Fitting a Minibinder to a Multi-Ubiquitin Domain-Containing Protein

How can a binder grip a surface that mixes positive charges, negative charges and a few oily side chains? Charged groups give up water reluctantly and need suitable partners, while nonpolar groups need a close fit. This is the problem posed by a site of strands and loops on a multi-ubiquitin domain-containing protein from Actinomycetes. All structures and binding effects described here come from computation, not from experiment.

Target sequence: MSRPDGASASRPPRTYKIIVNGQERTVSTEKLSFEEVVSLAFDPVPTGPSVLITVSFRHADQKPAEGTITAGNSVKIKNRTVFSVTATDKS

Starting binder sequence: SEEEDRRILRDDLELIIYVEKEYRKNGTVEASLWRAVYSAIKESVEAIRSEEYRRQAKEIAELARKAVSSKEKYKIMKKMRKLLEKVLQ

Backbone model:
Amino acid sequence: MSRPDGASASRPPRTYKIIVNGQERTVSTEKLSFEEVVSLAFDPVPTGPSVLITVSFRHADQKPAEGTITAGNSVKIKNRTVFSVTATDKS
Amino acid sequence: SEEEDRRILRDDLELIIYVEKEYRKNGTVEASLWRAVYSAIKESVEAIRSEEYRRQAKEIAELARKAVSSKEKYKIMKKMRKLLEKVLQ
């Protein structure tokens, strides 16, 4: 089990279980930036002059609860927020 | 803890409600959302403390593993939502 119970004395960071491209990820921040989500989806991150990366989110802890994000922007998350990240090469 | 398990079940239920709504709007269950629901169903099986409800959740998880069509997936989500509502009652 990856769930801690009754853990308050050392104040471990609050964690969130989210989904990125269908895979579970655990993070300890309540907001995730475009760049952080891309890094969760790809290792290494695709790069190049013709690479386009799109990030969409659903079930987020904000209004609107779904949409897309761009560089420099973040999403307020909750448990089971879902991200879809695509990389296309338009060469 | 029982409190943590109930919180997990509430979060999983909330996701299922969200995806049922998406199906009703779009007529399909998008693949990434289905993978998230399937993951949540499996998590819920581990968090349910009643042996009888846990057995029912395991049966639903097996149906979810085999599901192909969006209509099938929607029926499974409704079944799981109703079970979780009983567990959290």

The 89-residue binder meets the target mainly through its first two helices and the loop between them. Every edit is in the binder, and each mutant is built on and compared with the baseline, the best design so far.

What happens with E30L+L33F? Prediction: affinity is lower. In the baseline, loop residue E30 forms a salt bridge with target R58, and L33 in helix 2 packs against target R58 and V82. The mutant has no reliable pose, so either the lost charge or the added bulk could be responsible.

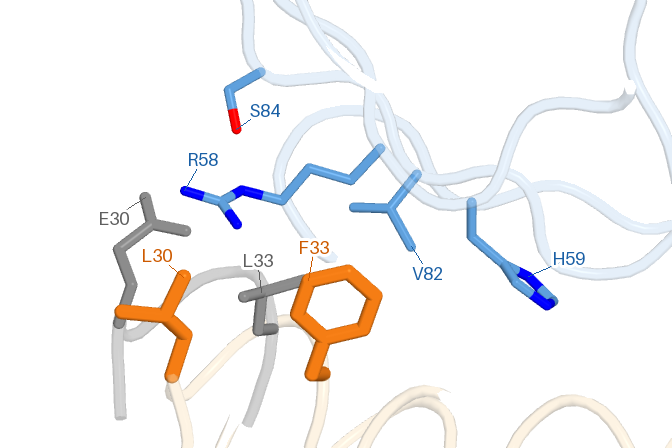
E30L+L33F near target R58, H59, V82 and S84, with old side chains gray, new ones orange and target residues blue. Dashes in these pictures mark polar contacts in a single prediction; only those that persist from model to model count as bonds in the text.

How does R7S+L15K+E46Y fare? Prediction: it greatly weakens binding, and no dependable pose emerges. Originally, R7 lies near the like-charged target R14, L15 rests on target H59 and R80, and E46 grazes target R3. A lysine at 15 in helix 1 may be repelled by R80, though its effect is not isolated.

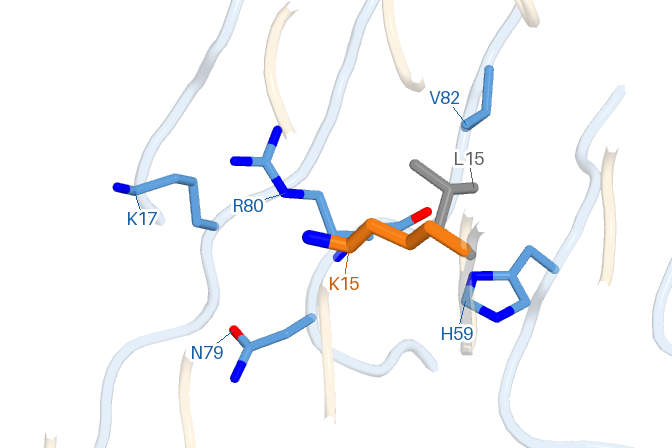
L15K overlaid on the baseline pose, with target K17, H59, N79, R80 and V82.

What does D12W do in helix 1? Prediction: affinity is much lower. D12 pairs with target R80, whereas the tryptophan mutant cannot be placed with confidence. A large neutral ring probably suits this spot less well than a small acid.

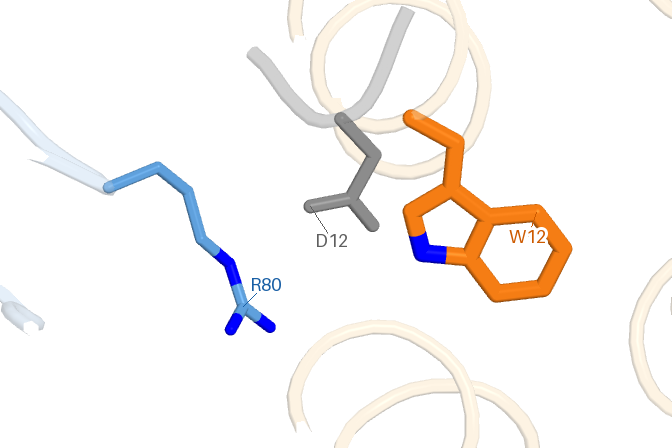
D12W overlaid on the baseline pose, beside target R80.

And E14K+E30D+E43N? Prediction: the combination is unfavorable. In helix 1, E14 bridges to target K78, but K14 only brushes target H59. D30 preserves the bridge to target R58. In helix 2, N43 trades salt bridges with target K17 and R80 for a hydrogen bond to target E24. Binder contacts with target R3 and V82 also disappear. Removing acids from a basic neighborhood is a plausible cause.

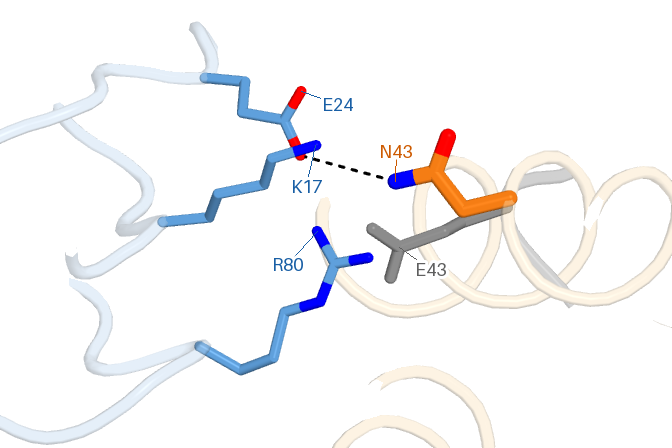
E43N with target K17, E24 and R80.

What about E14A alone? Prediction: it weakens binding sharply, leaving the pose uncertain. Alanine cannot form the salt bridge that E14 makes with target K78, which suggests that an acid is useful here.

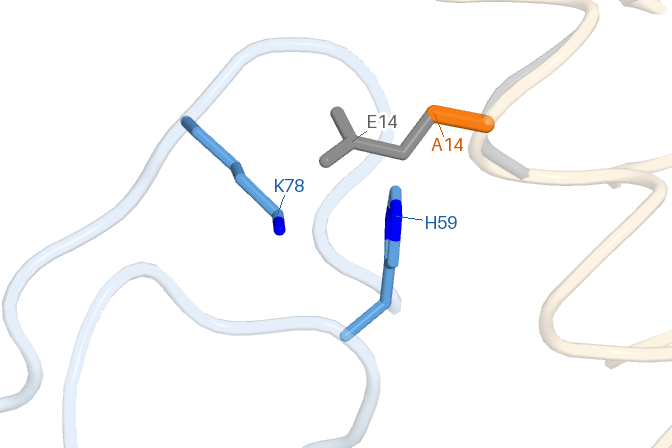
E14A overlaid on the baseline pose, near target H59 and K78.

Where does L33Q+A40M lead? Prediction: to much lower affinity, with no trustworthy pose. In helix 2, L33 lies against target R58 and V82, and A40 just reaches target R80. Glutamine may be too polar beside the valine, or methionine may crowd the interface.

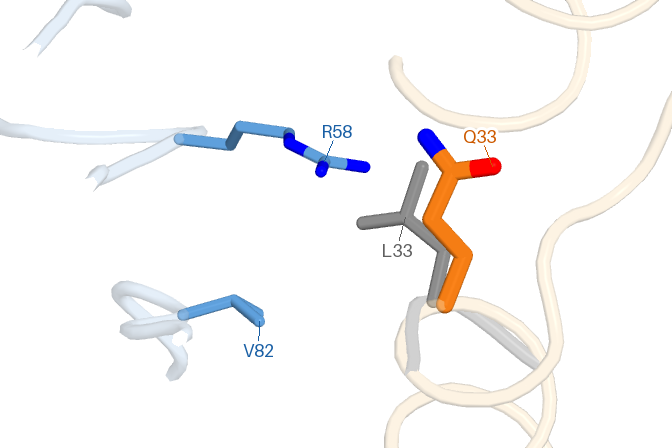
L33Q overlaid on the baseline pose, with target R58 and V82.

What is the effect of Y18R? Prediction: it is strongly unfavorable. In helix 1, Y18 packs against target R58 and H59 and hydrogen-bonds to target E66. Arginine could in principle pair with E66, but no convincing pose results. Replacing a ring with a positive charge next to R58 is the likely difficulty.

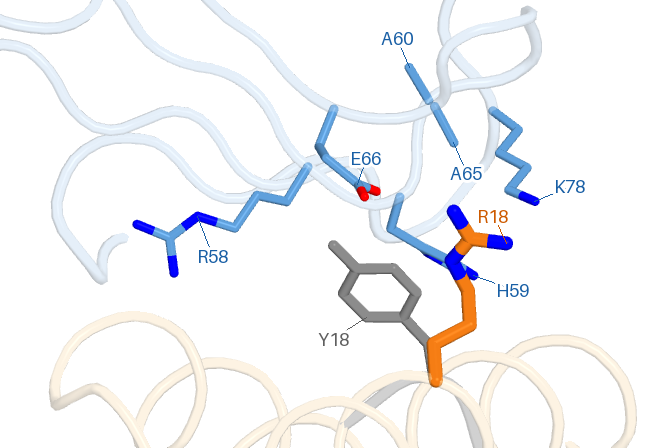
Y18R overlaid on the baseline pose, among target R58, H59, A60, A65, E66 and K78.

How about I8E+Y18F? Prediction: affinity is much higher, and this mutant becomes the baseline. Position 8 in helix 1 exchanges packing on target R3 for a salt bridge with target R80. F18 stays against target R58 and H59 without the hydrogen bond to E66, so the hydroxyl appears dispensable. Binder S32 and R35 gain contacts with target G22, while the binder's S32 leaves S84, L15 leaves H59 and L33 eases off R58. The two edits share the credit.

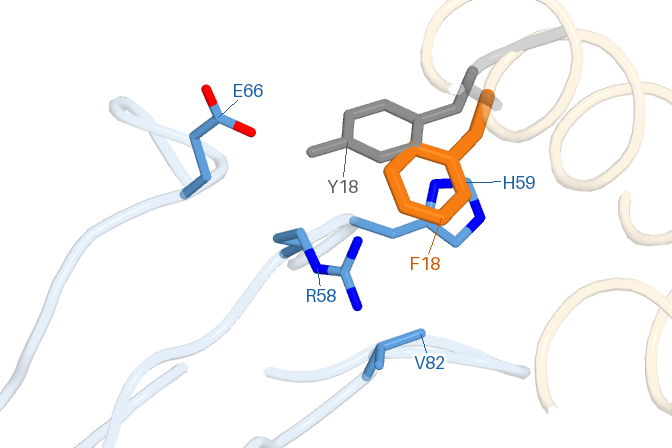
Y18F with target R58, H59, E66 and V82.

What does D11I bring? Prediction: binding weakens greatly. D11 in helix 1 hydrogen-bonds to target N79, whereas isoleucine can only pack against it. The pose shifts, and although binder E8 picks up a hydrogen bond to N79, F18 loses target H59 and E22 loses its bridge to target R58. The aspartate may help hold the helix in position.

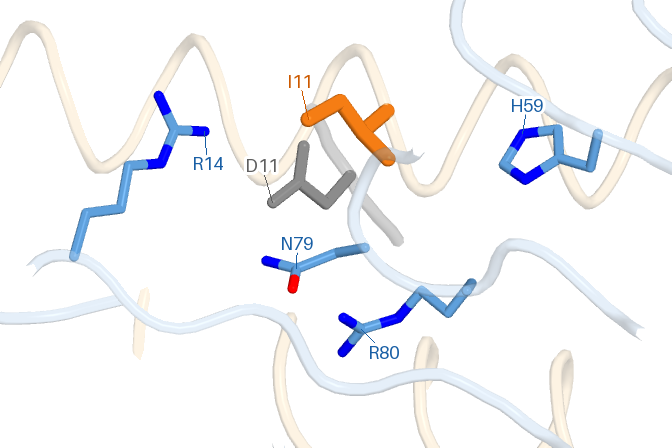
D11I with target R14, H59, N79 and R80.

What follows from E14D+K71R+E85R? Prediction: the set is favorable, and all three edits are carried forward. In the current baseline, E14 merely skims target H59. The shorter D14 hydrogen-bonds to it and bridges to target K78, although binder D12 and E43 lose their bridges to target R80. Positions 71 and 85 in helix 4 make no lasting target contact before or after. D14 is thus the likeliest contributor, but it is not tested alone.

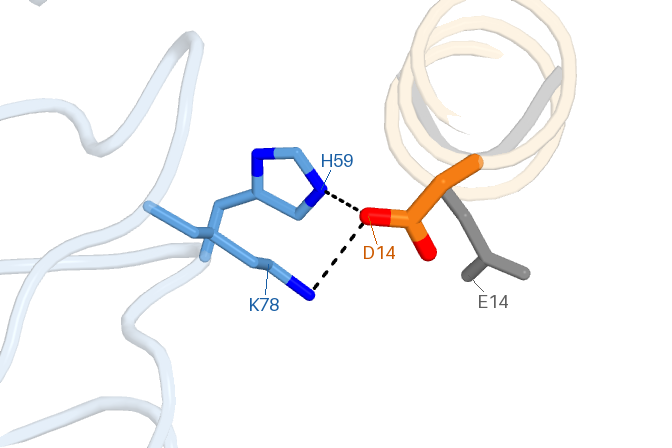
E14D with target H59 and K78.

How does S1D+L33I compare? Prediction: affinity is far lower. S1 at the chain's tip grazes target S2 and R3, while D1 finds no steady partner. L33, now only lightly touching target I19, R58 and V82, gives way to an isoleucine packed on V82. The pose shifts, restoring contacts from binder D12 to R80 and L15 to H59. These gains do not explain the decline.

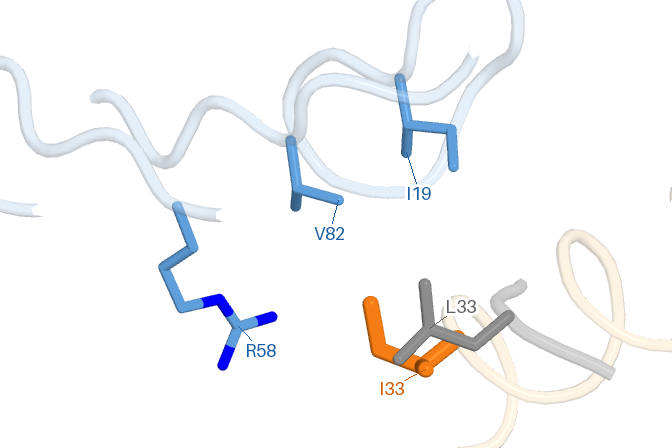
L33I with target I19, R58 and V82.

What about D14S+K25M+E43S? Prediction: it is highly unfavorable, and the pose is unresolved. The edits remove the acid that engages target H59 and K78, a lysine at the edge of target E66, and the acid paired with target K17. Lost charge pairing is a reasonable explanation, though no single edit can be blamed.

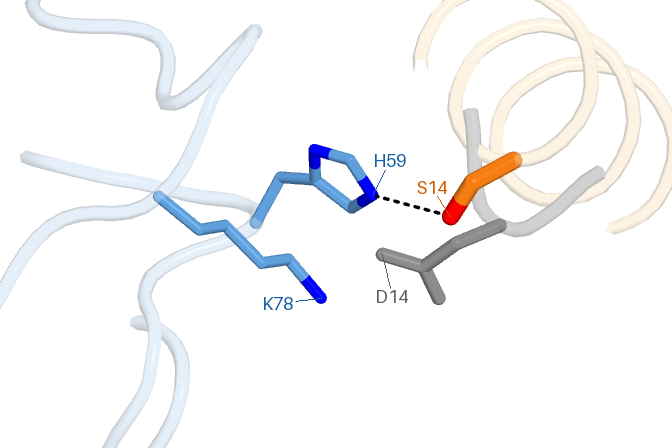
D14S with target H59 and K78.

What comes of D11Q+E22W? Prediction: binding is much weaker. Q11 keeps the hydrogen bond to target N79 and adds packing. In helix 1, E22 bridges to target R58 while lying near the like-charged E66, and W22 packs on both. Binder E8 and D12 gain bridges to target R80, and L15 gains H59, while S32 slips off target G22. Losing two acids may matter, but the contacts give no clear cause.

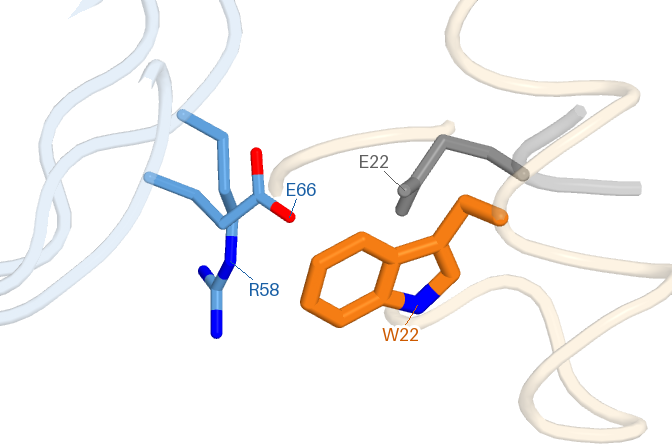
E22W with target R58 and E66.

And L15F? Prediction: this edit strengthens binding and joins the baseline. Leucine packs only on target R80, while phenylalanine spans target I19, H59 and R80. Binder D12 and E43 regain their bridges to R80, and L33 settles on target V82. The broad ring probably fills the space better, offering a flat face to the histidine and arginine.

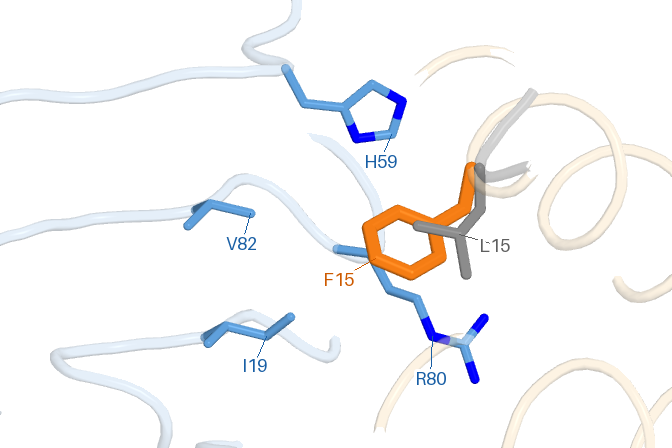
L15F with target I19, H59, R80 and V82.

What does F18W change? Prediction: affinity is about the same, so the baseline keeps F18. Tryptophan retains the packing on target R58 and H59 and reaches V82, but binder L33 loses its contact with that valine. One contact may simply replace the other.

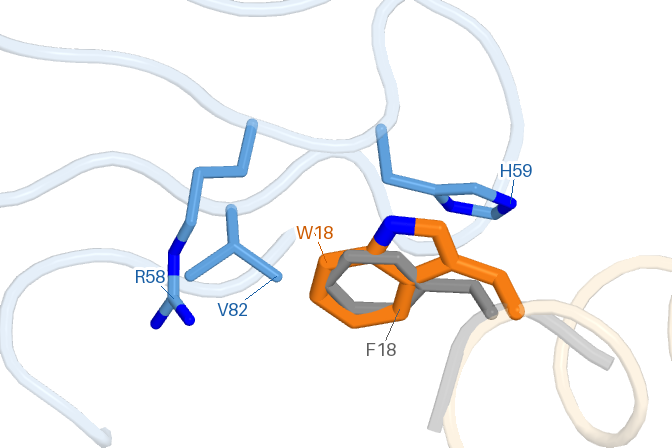
F18W with target R58, H59 and V82.

How does F15Y+F18L+E30I fare? Prediction: affinity is much lower, with no credible pose. The edits add a hydroxyl to the ring facing target I19, H59 and R80, remove the ring against target R58 and H59, and take away the acid that E30 offers R58. Any of these could be costly.

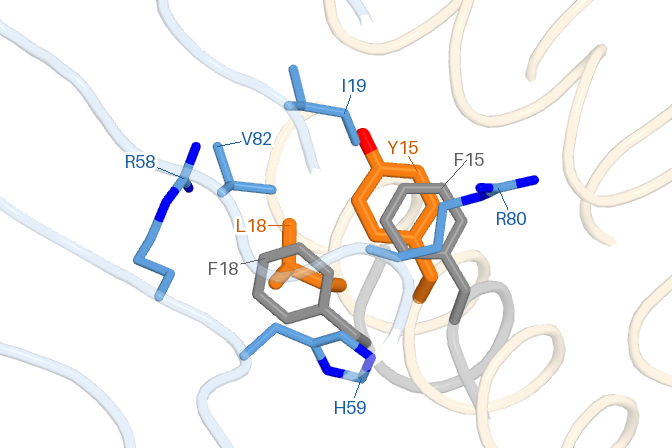
F15Y+F18L with target I19, R58, H59, R80 and V82.

The best design overall carries I8E+E14D+L15F+Y18F+K71R+E85R. Its predicted affinity is much higher than that of the starting design, and its interface is modelled with confidence.

Final binder sequence: SEEEDRRELRDDLDFIIFVEKEYRKNGTVEASLWRAVYSAIKESVEAIRSEEYRRQAKEIAELARKAVSSREKYKIMKKMRKLLRKVLQ

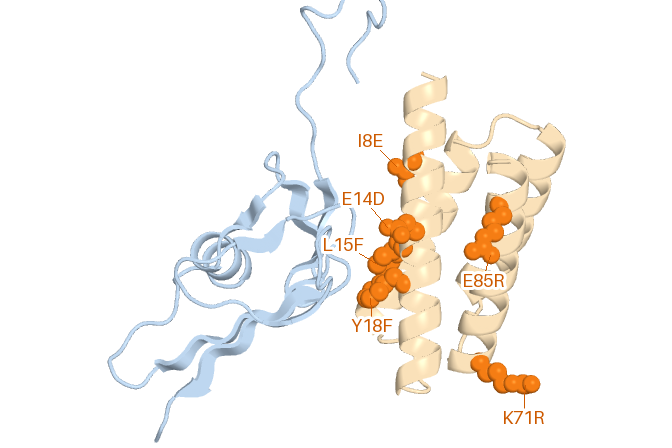
The final complex, with the target pale blue, the binder pale orange and side chains that differ from the start as orange spheres.

What, then, does this target want? The predictions favor aromatic packing surrounded by acids. At the center, binder F15 covers target I19, H59 and R80, and F18, for which tryptophan serves about equally, covers R58 and H59. Nearby, binder L33 meets target V82, and S32 and R35 contact G22. Around them, the favored pairings are binder D11 with target N79, D12 with R80, D14 with H59 and K78, E22 and E30 with R58, E43 with K17 and R80, and the basic K25 with E66. E8 arrives with a large predicted gain, but its salt bridge does not persist in the final model.

The predictions argue against isoleucine at 11, tryptophan at 12, alanine at 14 and arginine at 18. On weaker evidence from combined edits, they also discourage lysine at 14 or 15, replacing L33, and removing the acids at 22, 30 and 43. Extra contacts alone do not ensure higher predicted affinity, especially when the pose shifts.